# Substitutions in a minibinder against an Abiotrophia PTS sorbose subfamily IIB component

Target sequence: MPTIEMARVDNRLIHGQISVRWCSKLEINTIIVINDALAQNKVQQGLLDMAVPDDYPTRYYSLQGAIDKLPNLSSDKKILLIFENIRDLQSIVAAGIKIPYINIGNLDMSPGKRHIAASTSLSQEEMDWLTSQAQSGTKVEVRRIPSEDATYEF

Starting binder sequence: QKYFYDSPSFELLLLLIQKAQRKGIKGFKKLSKKETKIIKDYIKEHPDFEFDESKIYAKDMIKYLEKNKDDPKAKEYIEFVEAILKVVEKLQ

Predicted starting complex, target first:
Amino acid sequence: MPTIEMARVDNRLIHGQISVRWCSKLEINTIIVINDALAQNKVQQGLLDMAVPDDYPTRYYSLQGAIDKLPNLSSDKKILLIFENIRDLQSIVAAGIKIPYINIGNLDMSPGKRHIAASTSLSQEEMDWLTSQAQSGTKVEVRRIPSEDATYEF
Amino acid sequence: QKYFYDSPSFELLLLLIQKAQRKGIKGFKKLSKKETKIIKDYIKEHPDFEFDESKIYAKDMIKYLEKNKDDPKAKEYIEFVEAILKVVEKLQ
Repeated sequence: MPTIEMARVDNRLIHGQISVRWCSKLEINTIIVINDALAQNKVQQGLLDMAVPDDYPTRYYSLQGAIDKLPNLSSDKKILLIFENIRDLQSIVAAGIKIPYINIGNLDMSPGKRHIAASTSLSQEEMDWLTSQAQSGTKVEVRRIPSEDATYEF
Repeated sequence: QKYFYDSPSFELLLLLIQKAQRKGIKGFKKLSKKETKIIKDYIKEHPDFEFDESKIYAKDMIKYLEKNKDDPKAKEYIEFVEAILKVVEKLQ
């Protein structure tokens, strides 16, 4: 059973500088991007791989692939999960995968959402769900990189 | 290791490619006004952005994409990266 250290939600997925700082702080040895469209786009996967040093092997799973594979990964893996949106994270949690830390990065403004931090917009439904995770003992916060203070805590 | 993961110039290219992938952007012709604004704003917000680095990274991305030309997405991405580079060069 691997250790999932953190799940980060960011509309931009992997950004090299941000990802490397989180991987270094949390001693991550495996990055897993969970996204159905990206799992089928090998060309884009290769471009994203250019943003990540070889020290952090990156895997690209569909939602169902993550549900099937994550519980069976080696126990020596320390995993950073990356999601494009909260809906995909919700699906993984609903499948019974335990996530001790939810980190929110950039989430663009769109209809039905409101700013809760400078680069982070959430709907009321998303706010309620994240709050419920925090009330259940999950660490939940908005934070860009480890050296900066959280801009919102749930 | 031949890639520069700690560079705003590389991250701009990735950001724009990701946005194109979500929207099905037709970057074969040229960037939209919205995409051009994203480039301008990004460069303004990142004083450590380096124009020469962006050209090197774009060429590296194109080399990778050319090795994968059997996938039709590679051709779309090559044309899009070239369009980005033209805008960046004009802003230099």

The target is the PTS system sorbose subfamily IIB component from Abiotrophia. The 92-residue starting binder sets helices 1, 4 and 5 against a largely nonpolar target helix carrying Val43, Gly46, Leu47, Leu48, Met50 and Ala51. Binder helix 1 and the loop before it also reach a more polar region around target Asn11, Arg12, His15 and Gln17.

All structures and binding outcomes here are computed predictions, and none is measured. Each candidate is made from the best design so far and compared with it, and every substitution is in the binder.

## Y64F

Binder Tyr64, in helix 4, lies against target Val43, Gly46, Leu47 and Met50. The Y64F variant is predicted to bind about as tightly as the starting design, which stays in place. Phe64 keeps the contacts with target Gly46 and Leu47, suggesting that the hydroxyl adds little.

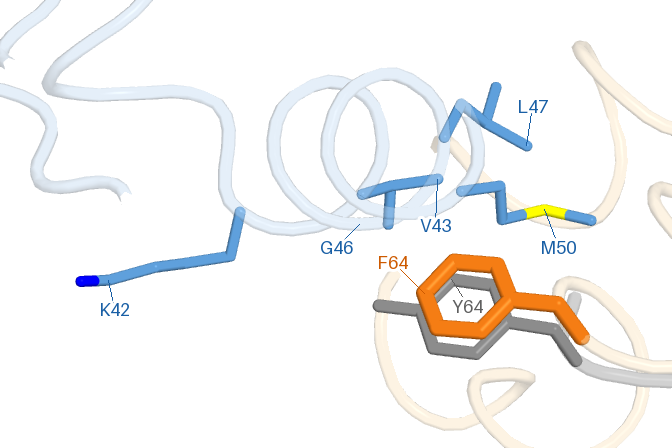
Y64F beside target Val43, Gly46, Leu47 and Met50, with the old side chain gray, the new one orange and target residues blue. The close-ups each come from a single predicted structure, whose polar contacts are dashed; the text follows the consensus of the predictions, so the two can differ.

## F4K

Binder Phe4 sits in the N-terminal loop, without lasting target contact. The computed result for F4K is tighter binding, and the substitution is carried forward.

Lys4 does not engage the target either, but neighboring binder Tyr3 gains a hydrogen bond to the target Met50 backbone and contacts with Ala51 and Val52. Binder Tyr5 loses its backbone hydrogen bond with target Gln17. The benefit probably comes from the loop settling differently.

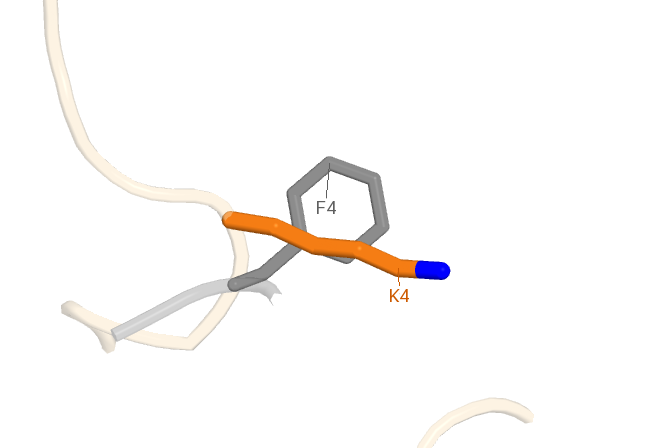
F4K, with no target residue near enough to draw.

## K73F

Binder Lys73, in helix 5, touches target Asn41 and Val43. When it becomes phenylalanine, predicted binding is impaired, and the candidate is dropped.

Phe73 retains only target Asn41. Binder Tyr77 also loses target Leu47, and binder Glu11 loses its hydrogen bond to the target Gln17 backbone. A flexible, charged side chain may suit this partly polar edge better than a rigid ring.

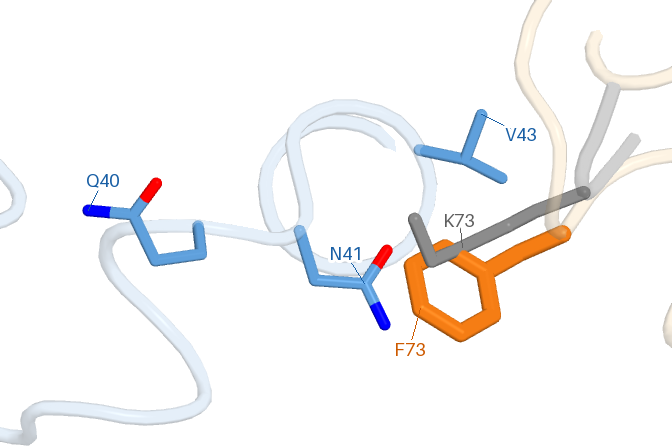
K73F beside target Gln40, Asn41 and Val43.

## M61L

Binder Met61, in helix 4, rests on target Leu47 and Met50. If M61L is introduced, binding is expected to be far weaker, so methionine stays.

Leu61 reaches only target Met50, and the losses spread: binder Leu14 leaves target Leu48, and binder Tyr77 leaves target Gln44. Both side chains are nonpolar, so shape is the likely issue, with the shorter, branched leucine unable to fill the same space.

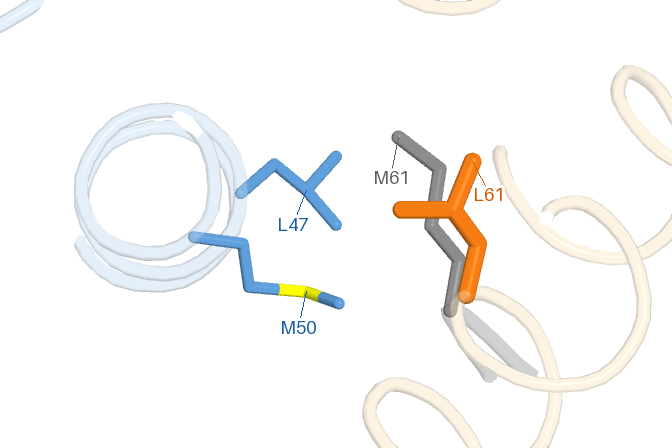
M61L beside target Leu47 and Met50.

## L65Y

Binder Leu65, also in helix 4, contacts target Leu47. According to the prediction, the L65Y variant binds far worse than the best design so far, and it is set aside.

Tyr65 touches target Val43 as well as Leu47, but binder Lys73 loses target Asn41 and binder Gln18 loses target Arg12. The larger ring may crowd the interface, gaining a local contact at the expense of the overall fit.

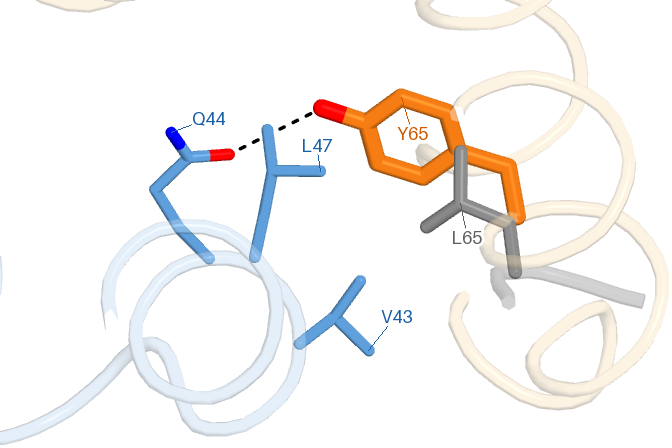
L65Y beside target Val43, Gln44 and Leu47.

## Y5I and Q18N

Binder loop residue Tyr5 touches target Met50. Binder Gln18, in helix 1, hydrogen-bonds to the target Asn11 backbone and contacts Arg12 and Leu13. The variant with Y5I and Q18N is predicted to bind less tightly, and neither is kept.

Ile5 meets target Gln17, while the shorter Asn18 bonds to target Gln44 and the Arg12 backbone. Binder Tyr3 loses its hold on target Met50, Ala51 and Val52. Either the altered loop contacts or the redirected amide could be responsible.

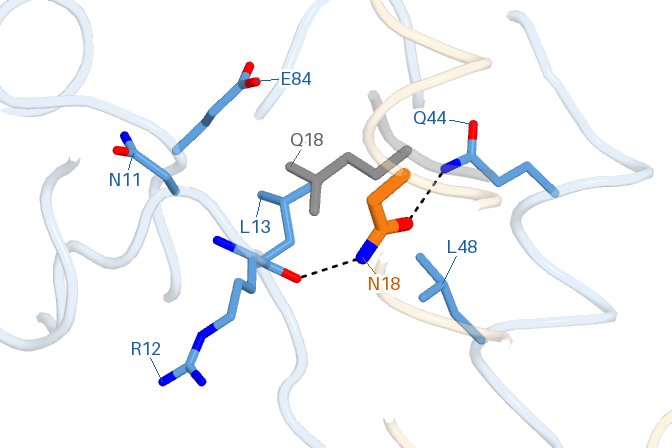
Q18N among target Asn11, Arg12, Leu13, Gln44, Leu48 and Glu84.

## L31Q

Binder Leu31 lies in a loop and has no persistent target contact. For L31Q, the computation gives tighter binding, so it joins F4K in the best design so far.

Gln31 also stays off the target. Binder Gln21 now hydrogen-bonds to target Gln44 instead of simply resting against it, while binder Arg22 loses its bond to the target Asn11 backbone. These distant changes do not clearly explain the gain.

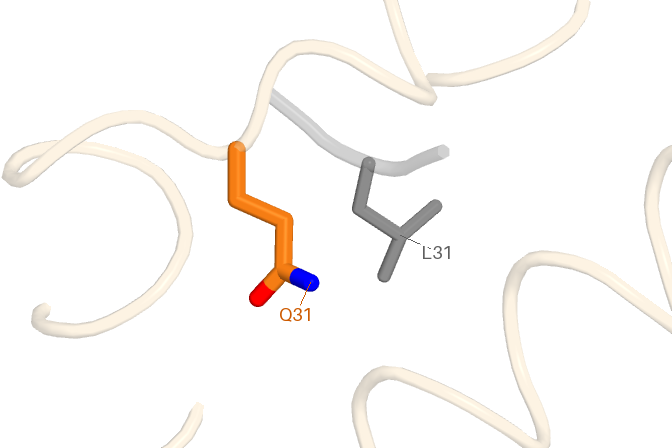
L31Q, with the old binder laid onto the new pose and no target residue near enough to draw.

## Q21M

Binder Gln21, in helix 1, hydrogen-bonds to target Gln44. The binder is changed by Q21M, and predicted binding weakens, so glutamine stays. Met21 still touches target Gln44 but makes no hydrogen bond, which suggests that this amide is better served by a polar partner.

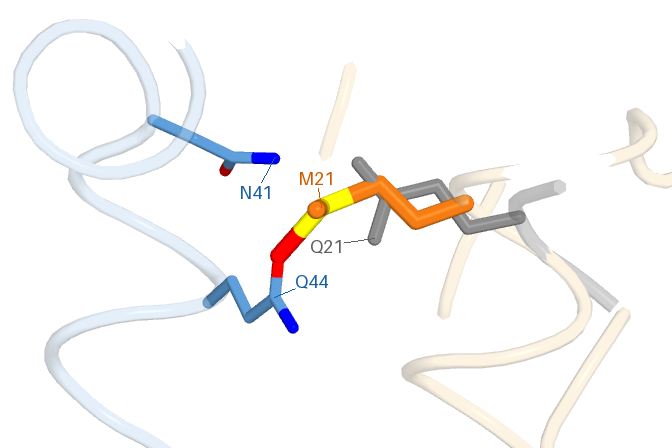
Q21M beside target Asn41 and Gln44.

## Y77W

Binder Tyr77, in helix 5, hydrogen-bonds to target Asn41 and lies across Val43, Gln44 and Leu47. With Y77W introduced, the predicted verdict is a large impairment, and the candidate is dropped.

Trp77 keeps only target Val43. Binder Lys73 loses target Asn41 and Val43, and binder Tyr64 loses target Met50. The bulkier indole probably cannot reproduce tyrosine's combination of a fitted ring and a well-placed hydroxyl.

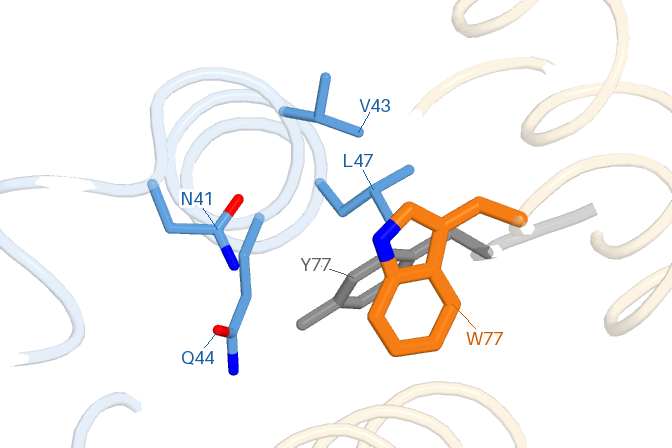
Y77W beside target Asn41, Val43, Gln44 and Leu47.

## Y64W and L65T

In binder helix 4, Tyr64 covers target Gly46, Leu47 and Met50, and Leu65 shares the Leu47 contact. The prediction has the variant with Y64W and L65T binding far worse, and it is not kept.

The pose shifts, leaving Trp64 on target Gly46 and Thr65 on target Val43. Binder Gln18 loses its bond to the target Asn11 backbone. Lost packing around target Leu47 is a plausible cause, though the two substitutions cannot be separated.

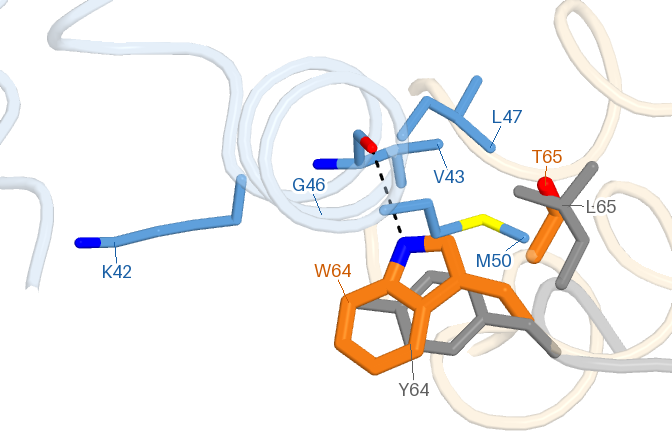
Y64W and L65T beside target Val43, Gly46, Leu47 and Met50.

## E11F

Binder Glu11, in helix 1, hydrogen-bonds to target His15 and to the backbone of Gly16 and Gln17. The E11F variant is modelled as binding about as tightly as the best design so far and is not adopted.

Phe11 lies against the same residues without those bonds, and binder Tyr77 gains a hydrogen bond to target Gln44. Ring packing may make up for the lost polar interactions.

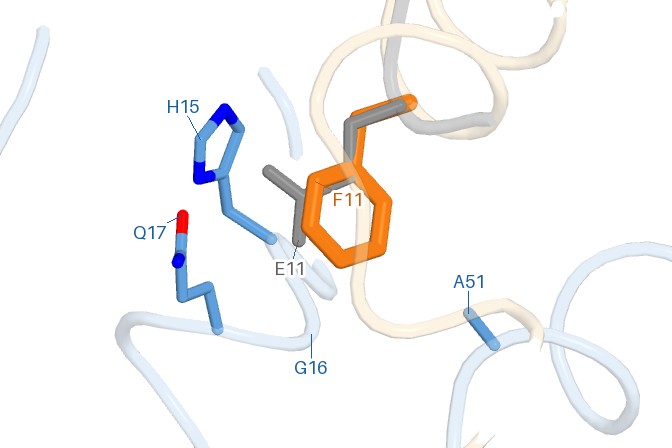
E11F beside target His15, Gly16, Gln17 and Ala51.

## K19R

Binder Lys19, in helix 1, only grazes target Asp108. Computed binding for K19R is essentially unaltered, and lysine stays. Arg19 finds no lasting partner, although binder Tyr77 gains a hydrogen bond to target Gln44. Exchanging positive side chains at this peripheral position seems to matter little.

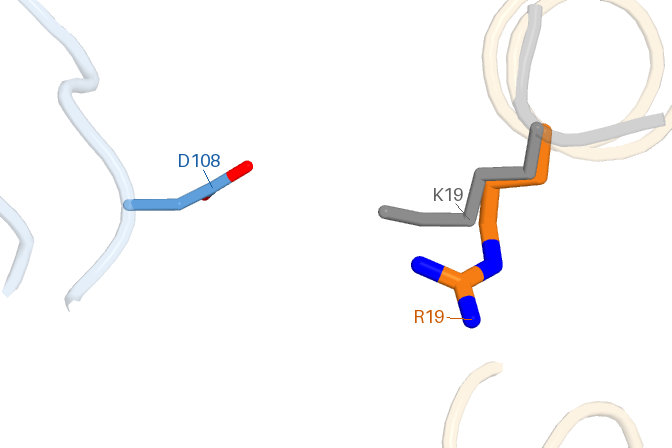
K19R near target Asp108.

## P8E and E11R

In binder helix 1, Pro8 brushes target Gln17, while Glu11 bonds to target His15, Gly16 and Gln17. The binder receives P8E and E11R together. What follows is a large predicted impairment, and both are dropped.

Glu8 has no stable contact, and Arg11 only skims target Gln17 and Ile18. Binder Leu15 loses target Arg12, and binder Gln18 loses its bond to target Asn11. Arginine may be too long, or poorly matched to backbone NH groups that can accommodate a carboxylate, but P8E could also contribute.

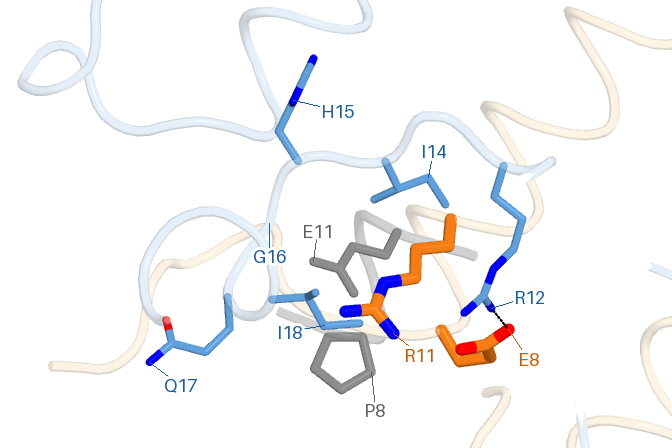
P8E and E11R near target Arg12, His15, Gly16, Gln17 and Ile18.

## Y64S and A74D

Binder Tyr64 covers target Gly46, Leu47 and Met50, and binder Ala74, in helix 5, just reaches target Val43. If Y64S and A74D are introduced, expected binding is far weaker, so neither is kept.

The complex is too uncertain for new contacts to be read. Removing a ring from the nonpolar patch and placing a charge beside it could each be costly.

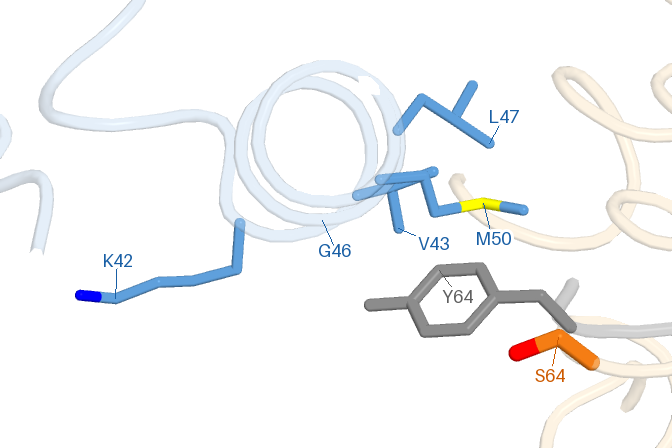
Y64S, with the variant laid onto the earlier design's pose, beside target Val43, Gly46, Leu47 and Met50.

## K2A and S7Q

Binder loop residues Lys2 and Ser7 each make only marginal contact with target Gln17. According to the prediction, the variant with K2A and S7Q binds worse, and it is set aside. Neither new residue holds a target contact, while binder Tyr77 gains a hydrogen bond to target Gln44. The contacts do not explain the decline.

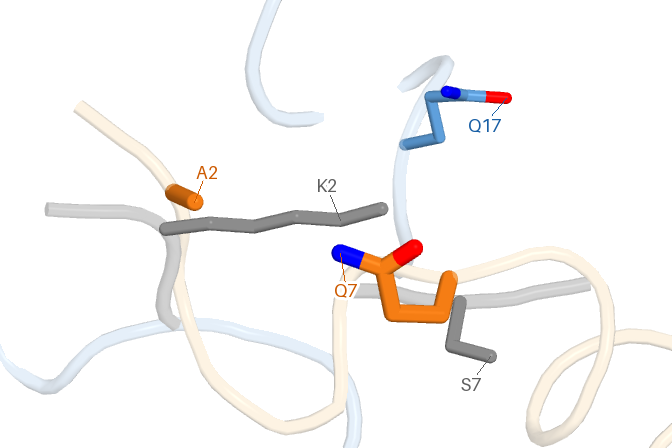
K2A and S7Q near target Gln17.

## E11D and Y64F

Binder Glu11 bonds to target His15, Gly16 and Gln17, and binder Tyr64 rests on target Gly46, Leu47 and Met50. The variant with E11D and Y64F is predicted to bind more tightly, and both are carried forward.

Asp11 touches target His15 and keeps the bond to the Gly16 backbone, while Phe64 preserves tyrosine's contacts. The shorter acid may fit more comfortably. However, Y64F alone is tested only in the starting design and E11D never alone, so the credit belongs to the pair.

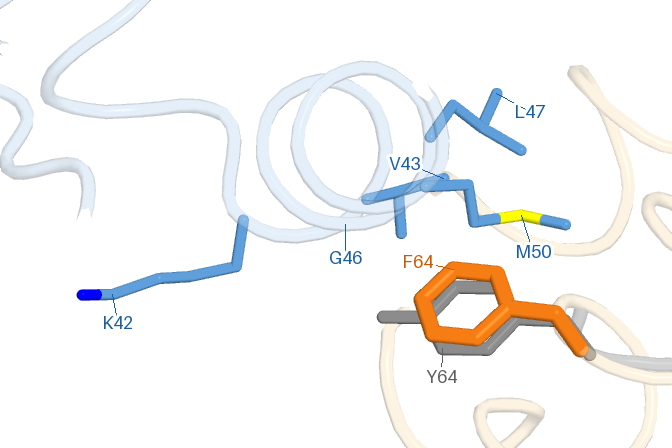
Y64F beside target Lys42, Val43, Gly46, Leu47 and Met50.

## F10L

Binder Phe10, in helix 1, sits against target Met50 and Ala51. The computed outcome for F10L is far weaker binding, so phenylalanine stays.

Leu10 keeps only target Ala51, and binder Tyr3 loses its bond to the target Met50 backbone and its contacts with Ala51 and Val52. The ring probably both covers the methionine and supports the binder's N-terminal loop.

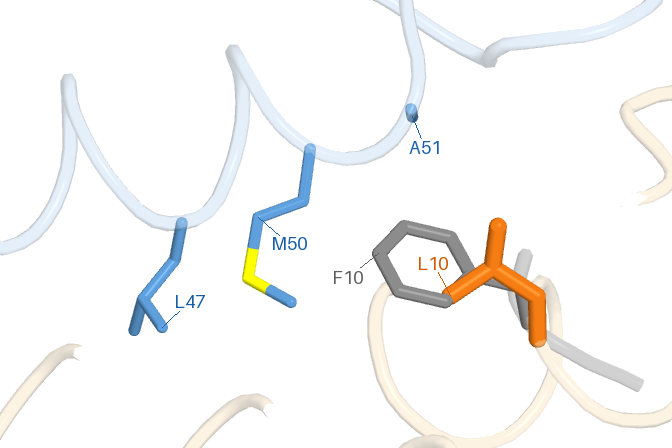
F10L beside target Leu47, Met50 and Ala51.

## The design with F4K, E11D, L31Q and Y64F

The best design overall carries these four substitutions. It is predicted to bind far better than the start, with a confidently modelled interface.

Final binder sequence: QKYKYDSPSFDLLLLLIQKAQRKGIKGFKKQSKKETKIIKDYIKEHPDFEFDESKIYAKDMIKFLEKNKDDPKAKEYIEFVEAILKVVEKLQ

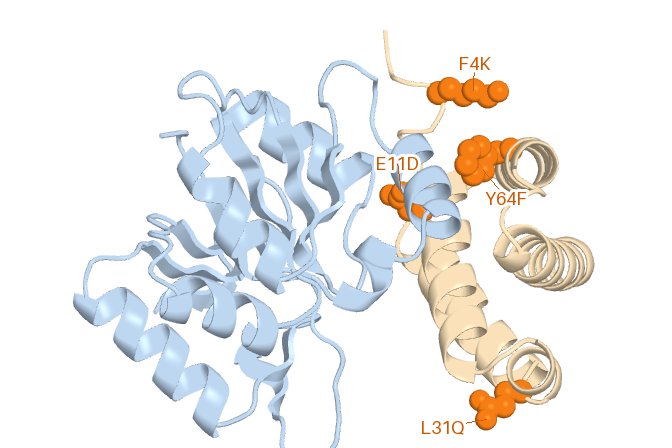
The final complex, with the target pale blue, the binder pale orange and side chains that differ from the start as orange spheres.

## What this target wants from a binder

The predictions favor closely fitted nonpolar side chains around target Leu47 and Met50. On the binder, that means phenylalanine at 10, methionine at 61, phenylalanine or tyrosine at 64, and leucine at 65. Binder Tyr77 adds both packing and a hydrogen bond to target Asn41, with the flexible Lys73 alongside.

In binder helix 1, they favor glutamine at 18 for the target Asn11 backbone and at 21 for target Gln44. Binder position 11 accepts glutamate or phenylalanine, and aspartate does well when paired with Y64F. Off the interface, lysine at binder position 4 and glutamine at 31 are preferred to the original nonpolar residues, the former perhaps by helping binder Tyr3 reach the target.

The predictions argue most strongly against resizing the core, whether by leucine at binder position 10 or 61, tyrosine at 65 or tryptophan at 77. Arginine at 11, tryptophan or serine at 64, threonine at 65 and aspartate at 74 also look best avoided, although the evidence for each comes only from paired substitutions.